# A nanobody against a Flavobacteriaceae cyclic nucleotide-binding protein

The starting design is a nanobody modelled against a cyclic nucleotide-binding protein from Flavobacteriaceae.

Target: MIGFINKFKEYKAMSPIIEKELLSKIKVLHKRKGDFLYRENQFPNSVYLITKGCLRTFYHKNGKEKNTMFIFENLIFGSTSSVFLELPSIDSAQFLEDSTIEYVYHPDLVALYNKYTEMETYRRKIAEEYCIFLEEKIRLTENTATDKYRIIVERFPHILQRVSLQDIANLLNISQETLSRIRANIRF

Starting nanobody: QVQLQESGGGLVQPGGSLRLSCAASGRIYPTYDYSWFRQAPGKEREFVAVALWGGGRTFYADSVQGRFTVSRDDAKNTVYLQMNSLKPEDTAVYYCAIERRIAFLAPLAYWGQGTQVTVSS

Computed backbone of the complex, before any changes:
């Protein structure tokens, strides 16, 4: 089962010729917990889809790691600076569990976009999903730490089986002690 | 677009078993996750189990771990919840949900109407 093919078919039915060409460009990586997909200042010129596992993205602020996102299965992602601007990556991507990842070099996707009008629907839908993902992250920053945590566990109740309390606290920009107090006061 | 129908609820004695089913119809993609939630009277709805797409990874609430098993049949667009060693505390309306995990806030979940499970002597 190829995750990219299933994801694109979720957006729109795929012609057999496009499926064949896209399959020829998809590659697979197997990574262990703690491995990096890419690091700050590298040039990862690919788009990725996790089919099993998860990762965090983070950068350094004042010498300390600052988590920006958790990425799970079924979201197409990449380093936006490298893919869209041809600049070094502004963040690092590190696996939080043993993971299987599909990827496609971005120039190969661009060639398919240019060759087949049908591919433009997939291009648009990928961008739209990423915008929704980023908008939701922005909206979370407008909430108290308590409300942020409540929203996360309501929408993703098994998150603590996948990521550490320290990583969640870092994402929420609070201490682990503060998160422990919030969790003690919430009955879910 | 998407309709979910739970079945298999009922009355059972403590220690007994039940198997819930939830059939999904409409535009169903294999990249959806299937989840079970429950709501006891006077309590908030709580997570029970999830079967992720793409390989059948499953996760369970601590209160049901080891007693409940979730599974999915993508050919039939159906998720199952096998509930063993039932306790009175498991009494609730059980809901299935199907969701496409893109974002935390955006509502992508479809919900069933629920099926009652009652565990009593």
């Amino acid at each position: 089962m190829i995750g990219f093919i299933n994801k694109f078919k979720e957006y729109k039915a795929m012609s057999p010729i496009i499926e064949k060409e896209l399959l020829s460009k998809i590659k697979v990586l197997h990574k262990r917990k703690g491995d990096f997909l890419y690091r700050e200042n590298q040039f990862p010129n690919s788009v990725y889809l996790i089919t099993k596992g998860c990762l965090r993205t983070f950068y350094h602020k004042n010498g300390k790691e600052k988590n920006t996102m958790f990425i799970f299965e079924n979201l197409i992602f990449g380093s936006t600076s490298s893919v869209f601007l041809e600049l070094p990556s502004i963040d690092s991507a590190q696996f939080l569990e043993d993971s299987t990842i599909e990827y496609v070099y971005h120039p190969d996707l661009v060639a398919l976009y240019n060759k087949y009008t049908e591919m433009e629907t997939y291009r648009r839908k990928i961008a739209e999903e990423y915008c929704i993902f980023l908008e939701e992250k922005i909206r979370l920053t407008e909430n108290t730490a308590t409300d942020k945590y409540r929203i996360i566990v309501e929408r993703f109740p098994h998150i603590l089986q996948r990521v550490s309390l320290q990583d969640i606290a870092n994402l929420l920009n609070i201490s682990q002690e503060t998160l422990s107090r919030i969790r003690a006061n919430i009955r879910f | 677009q998407v309709q979910l129908q739970e079945s298999g609820g009922g009355l059972v004695q403590p220690g007994g078993s039940l198997r819930l089913s939830c059939a999904a119809s409409g535009r169903i993609y294999p990249t959806y996750d299937y989840s079970w939630f429950r709501q006891a009277p006077g309590k908030e709805r709580e997570f029970v189990a999830v079967a992720l797409w793409g390989g059948g990874r499953t996760f369970y609430a601590d209160s049901v771990q080891g007693r409940f098993t979730v599974s999915r049949d993508d050919a039939k667009n159906t998720v199952y919840l096998q509930m063993n060693s039932l306790k009175p505390e498991d009494t609730a309306v059980y809901y299935c949900a199907i969701e496409r995990r893109i974002a935390f806030l955006a509502p992508l979940a479809y919900w069933g109407q629920g099926t009652q499970v009652t565990v009593s002597s």

Numbering is sequential along each chain, not by an antibody scheme. CDR1 lies along the target's N-terminal helix at N6 and E10. CDR2 spans the target's E73–N74 loop and H158–R162 stretch, while CDR3 follows the helical face bearing target E129, F133 and E136. Every structure here, and every gain, loss or tie, is a computed estimate rather than a measurement.

## CDR1 and CDR2 at the N-terminal helix and E73 loop

Step 1, Y29F+G54S+A106S, leaves predicted affinity about level. Binder F29 touches target E10 as the tyrosine does, and S54 adds a hydrogen bond to the backbone of target T51. Binder S106 keeps the backbone bond to target E136 but loses the one to R155, and binder T31 loses its backbone bond to target N74. Gains and losses may cancel, and the starting design remains the running best.

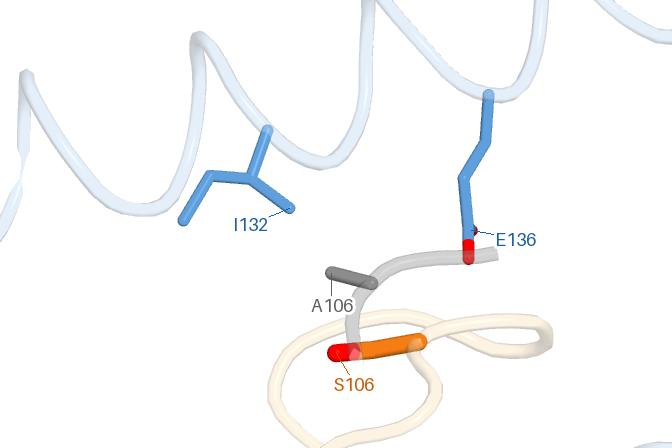
A106S beside target I132 and E136, with the old side chain gray, the new one orange and target residues blue. These views use one predicted model apiece and draw its polar contacts as dashes; the description keeps to bonds found in a majority of the models.

With Y29F+W53G+A106S, step 2, predicted affinity rises. Binder F29 now reaches target K9 as well as E10, and binder Y32 also meets E10, although S106 only grazes the target. Glycine 53 trades the tryptophan's contacts with target G3, T51, E73 and N74 for a backbone hydrogen bond to N74. The difference from step 1 is W53G in place of G54S, which suggests that shedding the bulky ring lets the loops settle better. This design becomes the running best.

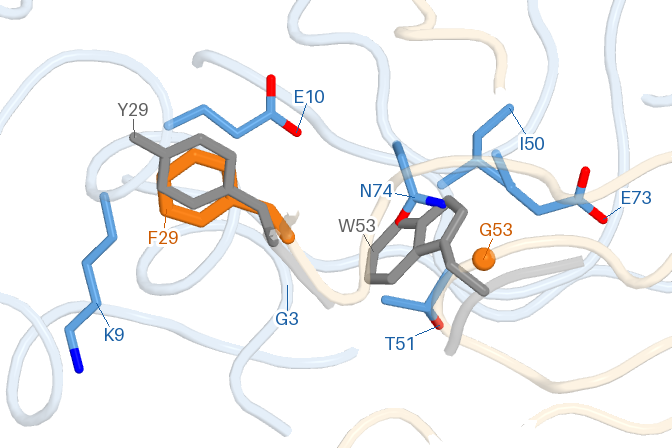
W53G and Y29F among target G3, K9, E10, I50, T51, E73 and N74.

In step 3, P30I+G54S+L108E is expected to enhance affinity. Binder I30 rests against target M1 and N6, where proline only brushes N6. Binder S54 meets target E73, and its neighbour G55 bonds backbone to backbone with target T51, though binder R57 loses its salt bridge to E73. In CDR3, I102 gains target F133 and F104 gains target L140. Position 108 has no steady contact before or after. No mutation can be credited alone, and all three carry forward in the new running best.

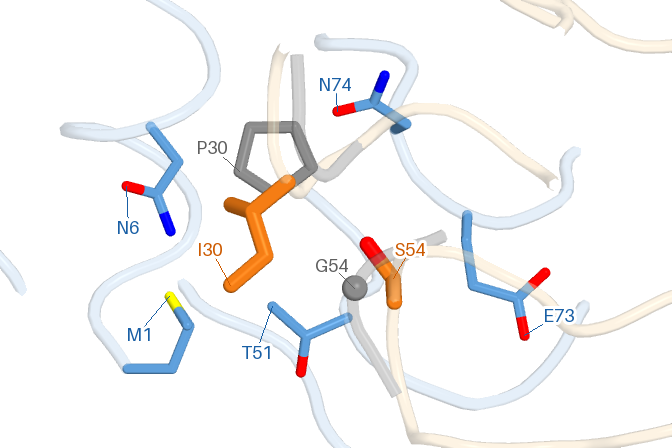
G54S and P30I near target M1, N6, T51, E73 and N74.

## CDR3 on the helical face, and the flanking contacts

Step 4 is F59H+R100F+I102L, and predicted affinity falls sharply. The variant has no reliable pose, so only the old contacts offer clues. Binder F59 lies against target H158, Q161 and R162, R100 forms a salt bridge with target E129, and I102 touches target L75, E129 and F133. Losing the charge pair while altering both hydrophobic side chains may be too much.

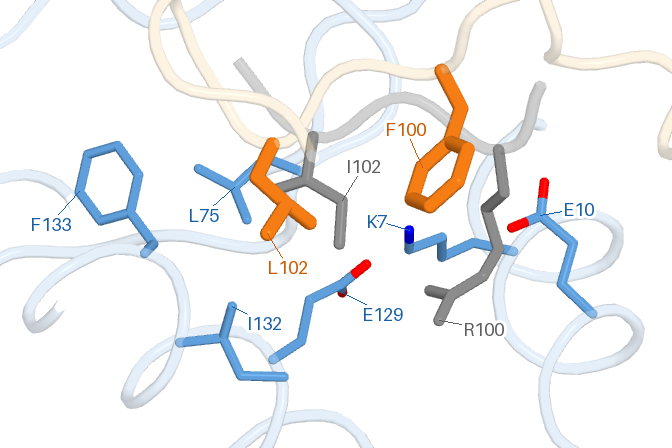
I102L and R100F with target K7, E10, L75, E129, I132 and F133.

T31D+L52V+L105Y, step 5, is strongly disfavored by the calculation. Binder T31 donates a hydrogen bond to target E10. Aspartate instead puts a negative charge beside that glutamate, a likely penalty despite a new salt bridge to target K7. Binder position 52 stays marginal, and Y105 adds target I132 to its E136 contact. The bond between binder G55 and target T51 also disappears.

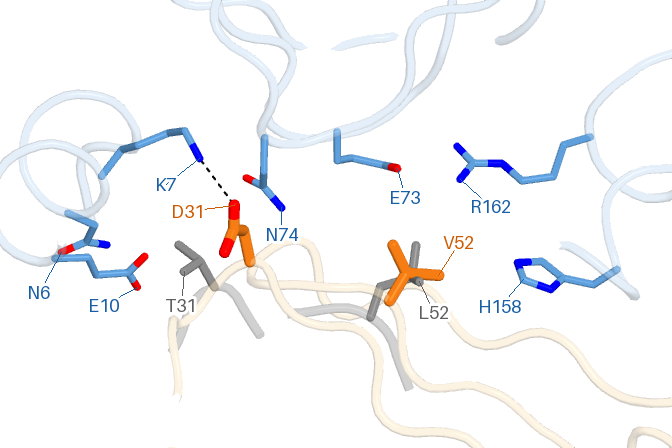
T31D and L52V near target N6, K7, E10, E73, N74, H158 and R162.

Step 6, A103G+E108K+A109V, makes no clear difference to predicted affinity. Binder G103 largely gives up the alanine's contact with target F133, while binder L105 picks up target L140 and I152. Positions 108 and 109 stay clear of the target, which probably explains why a charge reversal is tolerated. The step 3 design remains the running best.

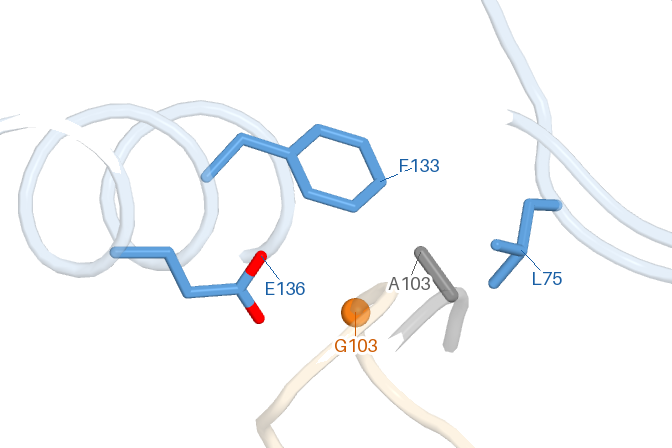
A103G by target L75, F133 and E136, with the old binder laid onto the new pose.

## The hydrophobic pocket and its surroundings

For F29E+R57F+F104R, step 7, predicted affinity is far lower, and no dependable pose emerges. In the running best, binder F104 occupies a pocket of target F70, L140, I152, F156, I159 and L171, where a charged arginine would be costly to bury. F29E also places an acid by target E10, and R57F removes a salt bridge to target E97. Any of these could contribute.

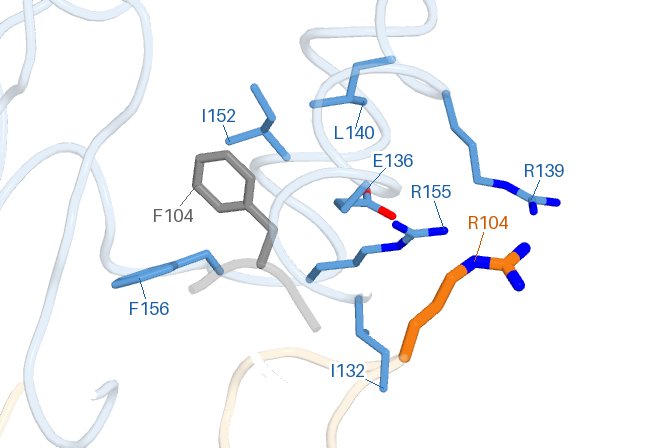
F104R near target I132, E136, R139, L140, I152, R155 and F156, with the variant laid onto the earlier design's pose.

Step 8, Y32N+I102Y+A103F, is expected to hurt. Binder N32 loses the tyrosine's contact with target E10, and CDR1 also lets go of target K9 and N6. Binder Y102 keeps target L75 and E129 but not F133, while F103 touches F133 and K137. The larger CDR3 rings apparently fail to make up for a looser CDR1.

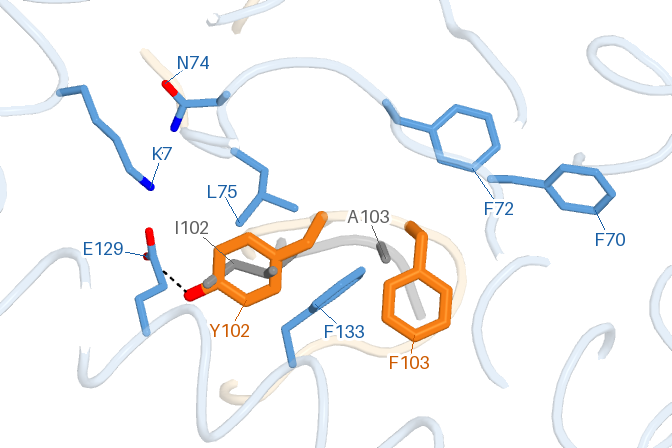
I102Y and A103F among target K7, F70, F72, N74, L75, E129 and F133.

In step 9, I30L+F59G+F104Y is expected to reduce affinity greatly, and the complex cannot be placed with confidence. Glycine removes the binder's F59 ring from target H158, Q161 and R162. Leucine reshapes the contact with target M1 and N6, and tyrosine brings a hydroxyl to the hydrophobic pocket. As in step 4, a change at 59 accompanies an uncertain pose, although it is not isolated.

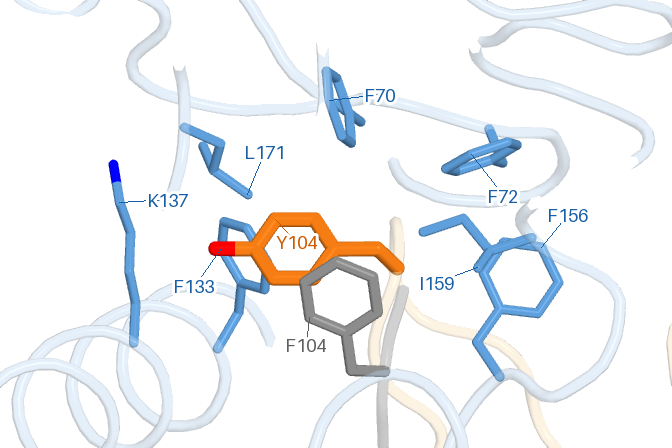
F104Y with target F70, F72, F133, K137, F156, I159 and L171.

Predicted affinity under G55H+F59M+L105Y, step 10, falls. Binder M59 retains the phenylalanine's partners, so a long hydrophobic side chain seems able to hold this patch. Binder H55 loses the backbone bond to target T51 and leans on target K52, which binder R57 no longer touches. Y105 again adds target I132, and again belongs to a disfavored design.

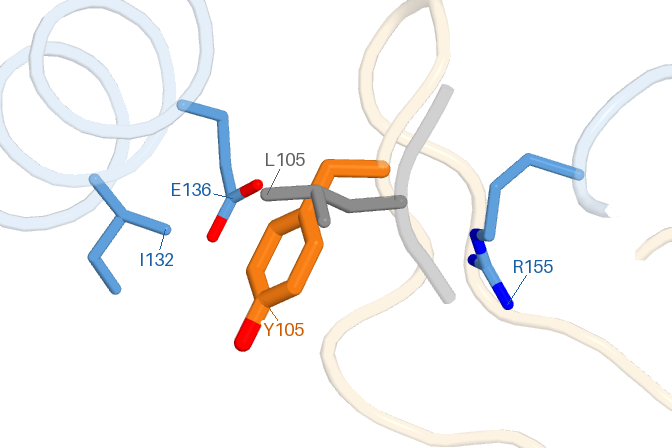
L105Y beside target I132, E136 and R155.

Step 11, I30P+S54G+I102V, is roughly neutral in the calculation. Binder P30 leaves target M1 and N6, G54 leaves target E73, and V102 exchanges target L75 and F133 for I132. Binder R57 regains its salt bridge to E73, and framework F37 meets target P157, perhaps in compensation. The step 3 residues at 30 and 54 thus appear replaceable, but the running best keeps them.

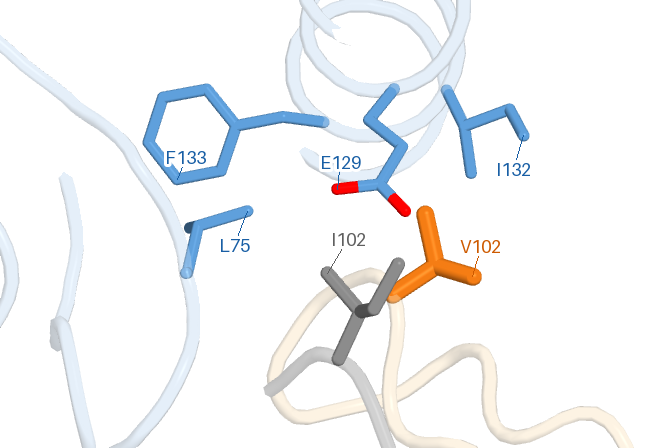
I102V near target L75, E129, I132 and F133.

With T31I+S54G+F104Y, step 12, predicted affinity is again about unchanged. Binder I31 gives up the hydrogen bond to target E10 but keeps the threonine's neighbours and adds target K7. G54 loses target E73, which again pairs with binder R57. Binder Y104 stays in the pocket, losing target L140 and I159 and gaining F133. Since tyrosine fits here, the loss in step 9 more likely reflects F59G, I30L or the combination.

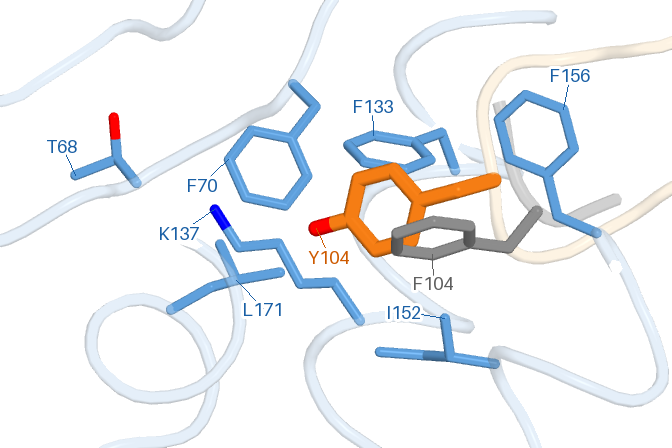
F104Y among target T68, F70, F133, K137, I152, F156 and L171.

## CDR1 at E10 and CDR3 between E129 and F156

Step 13, R27F+F29L+T31P, lowers predicted affinity steeply. Binder position 27 is peripheral with either residue. L29 no longer reaches target K9, and P31 loses both target N6 and the hydrogen bond to E10. Binder I30 and Y32 also slip off N6 and E10, respectively. Because step 12 tolerates losing that hydrogen bond, the wider loosening of CDR1 is the likelier cause.

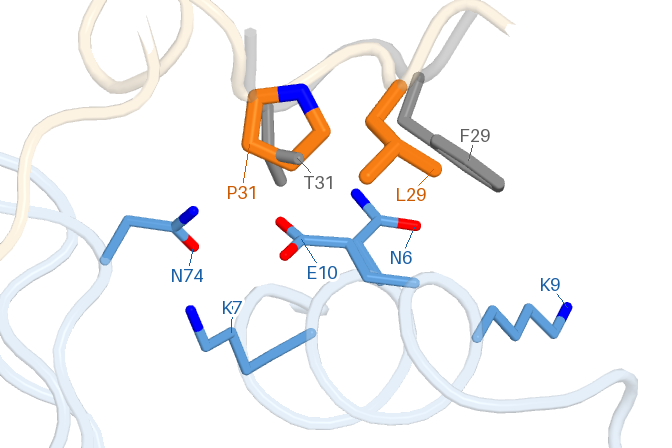
T31P and F29L by target N6, K7, K9, E10 and N74.

R27F+F29E+R101Y, step 14, is expected to hurt badly. Binder F27 makes no steady contact, and E29 loses target K9 while sitting against the like-charged E10. Binder Y101 touches target F156 but forfeits the arginine's hydrogen bond to the backbone of target R155. Nearby, binder F59 loses target H158 and Y60 loses its backbone bond to target Q161, so both ends of the interface seem to suffer.

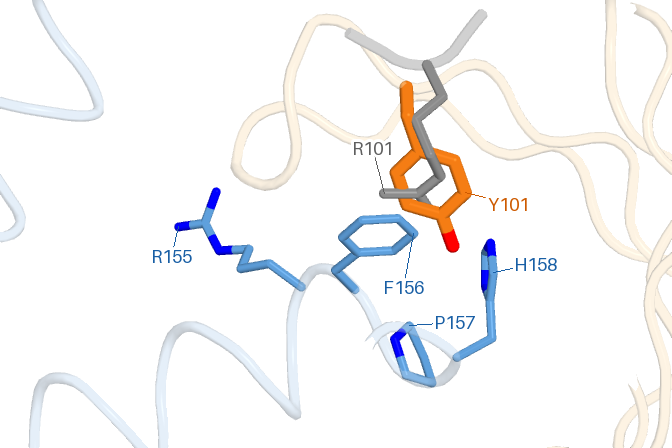
R101Y near target R155, F156, P157 and H158.

In step 15, I30V+R101W+I102V gives a much lower predicted affinity. The shorter valines at binder 30 and 102 make only glancing contact. Binder W101 lies against target R155 and F156, again without the backbone hydrogen bond. Step 11 tolerates V102 and lost contact at 30, so suspicion falls on R101W: an aromatic surface seems a poor substitute for arginine's hydrogen bond.

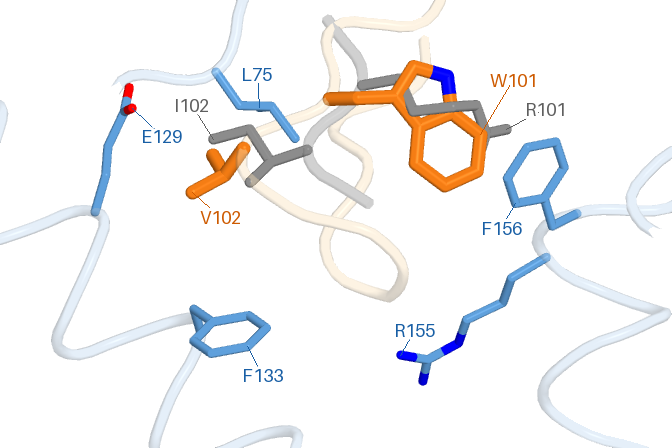
R101W and I102V with target L75, E129, F133, R155 and F156.

Step 16, R100V+I102T+L105T, is disfavored by the calculation. Binder V100 loses the salt bridge to target E129, T102 has no steady partner, and T105 only skims target E136. Binder F104 also loses target L140 and I152, suggesting that smaller neighbours support it less well in the pocket.

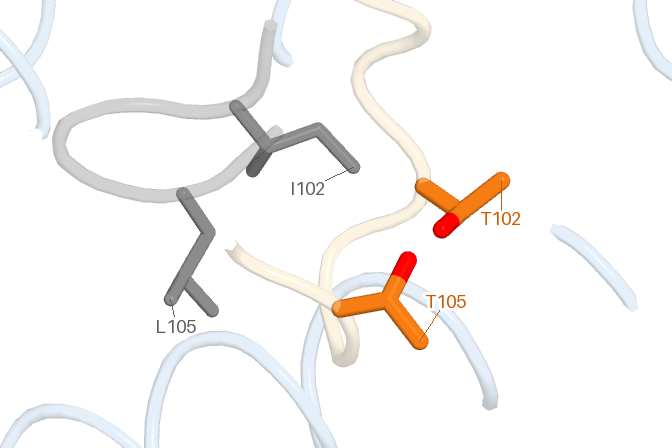
L105T and I102T, with the old binder laid onto the new pose and no target residue close enough to draw.

## The whole interface

The best design overall comes from step 3 and carries Y29F+P30I+W53G+G54S+A106S+L108E. Its predicted affinity is far higher than the starting design's, and its modelled interface is moderately confident.

Final nanobody: QVQLQESGGGLVQPGGSLRLSCAASGRIFITYDYSWFRQAPGKEREFVAVALGSGGRTFYADSVQGRFTVSRDDAKNTVYLQMNSLKPEDTAVYYCAIERRIAFLSPEAYWGQGTQVTVSS

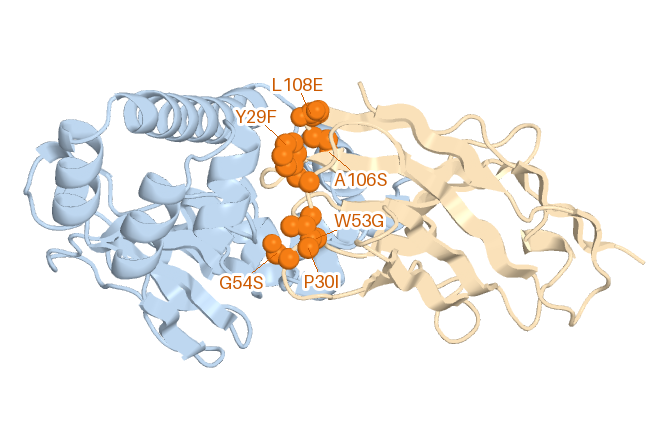
The final complex, with the target pale blue, the binder pale orange and side chains that differ from the start as orange spheres.

Because the mutations come in groups, preferences at single positions are inferences. In CDR3, the predictions favor an aromatic residue, phenylalanine or tyrosine, at binder 104 for the pocket around target F70, I152, F156 and L171. They favor arginine at 100 to pair with target E129, and at 101 to bond with the backbone of target R155. Isoleucine or valine suits 102, and leucine suits 105.

In CDR2, the calculations favor phenylalanine at 59 against target H158, Q161 and R162, and small residues at 53 to 55 beside target T51 and the E73 loop. In CDR1, they favor aromatics at 29 and 32 and threonine or isoleucine at 31, covering the target's N-terminal helix. Binder positions 30, 54, 108 and 109 appear more forgiving.

The changes to avoid, as far as the predictions go, are acids at binder 29 or 31 beside target E10, proline at 31, aromatics at 100 or 101, a charge at 104, and glycine or histidine at 59.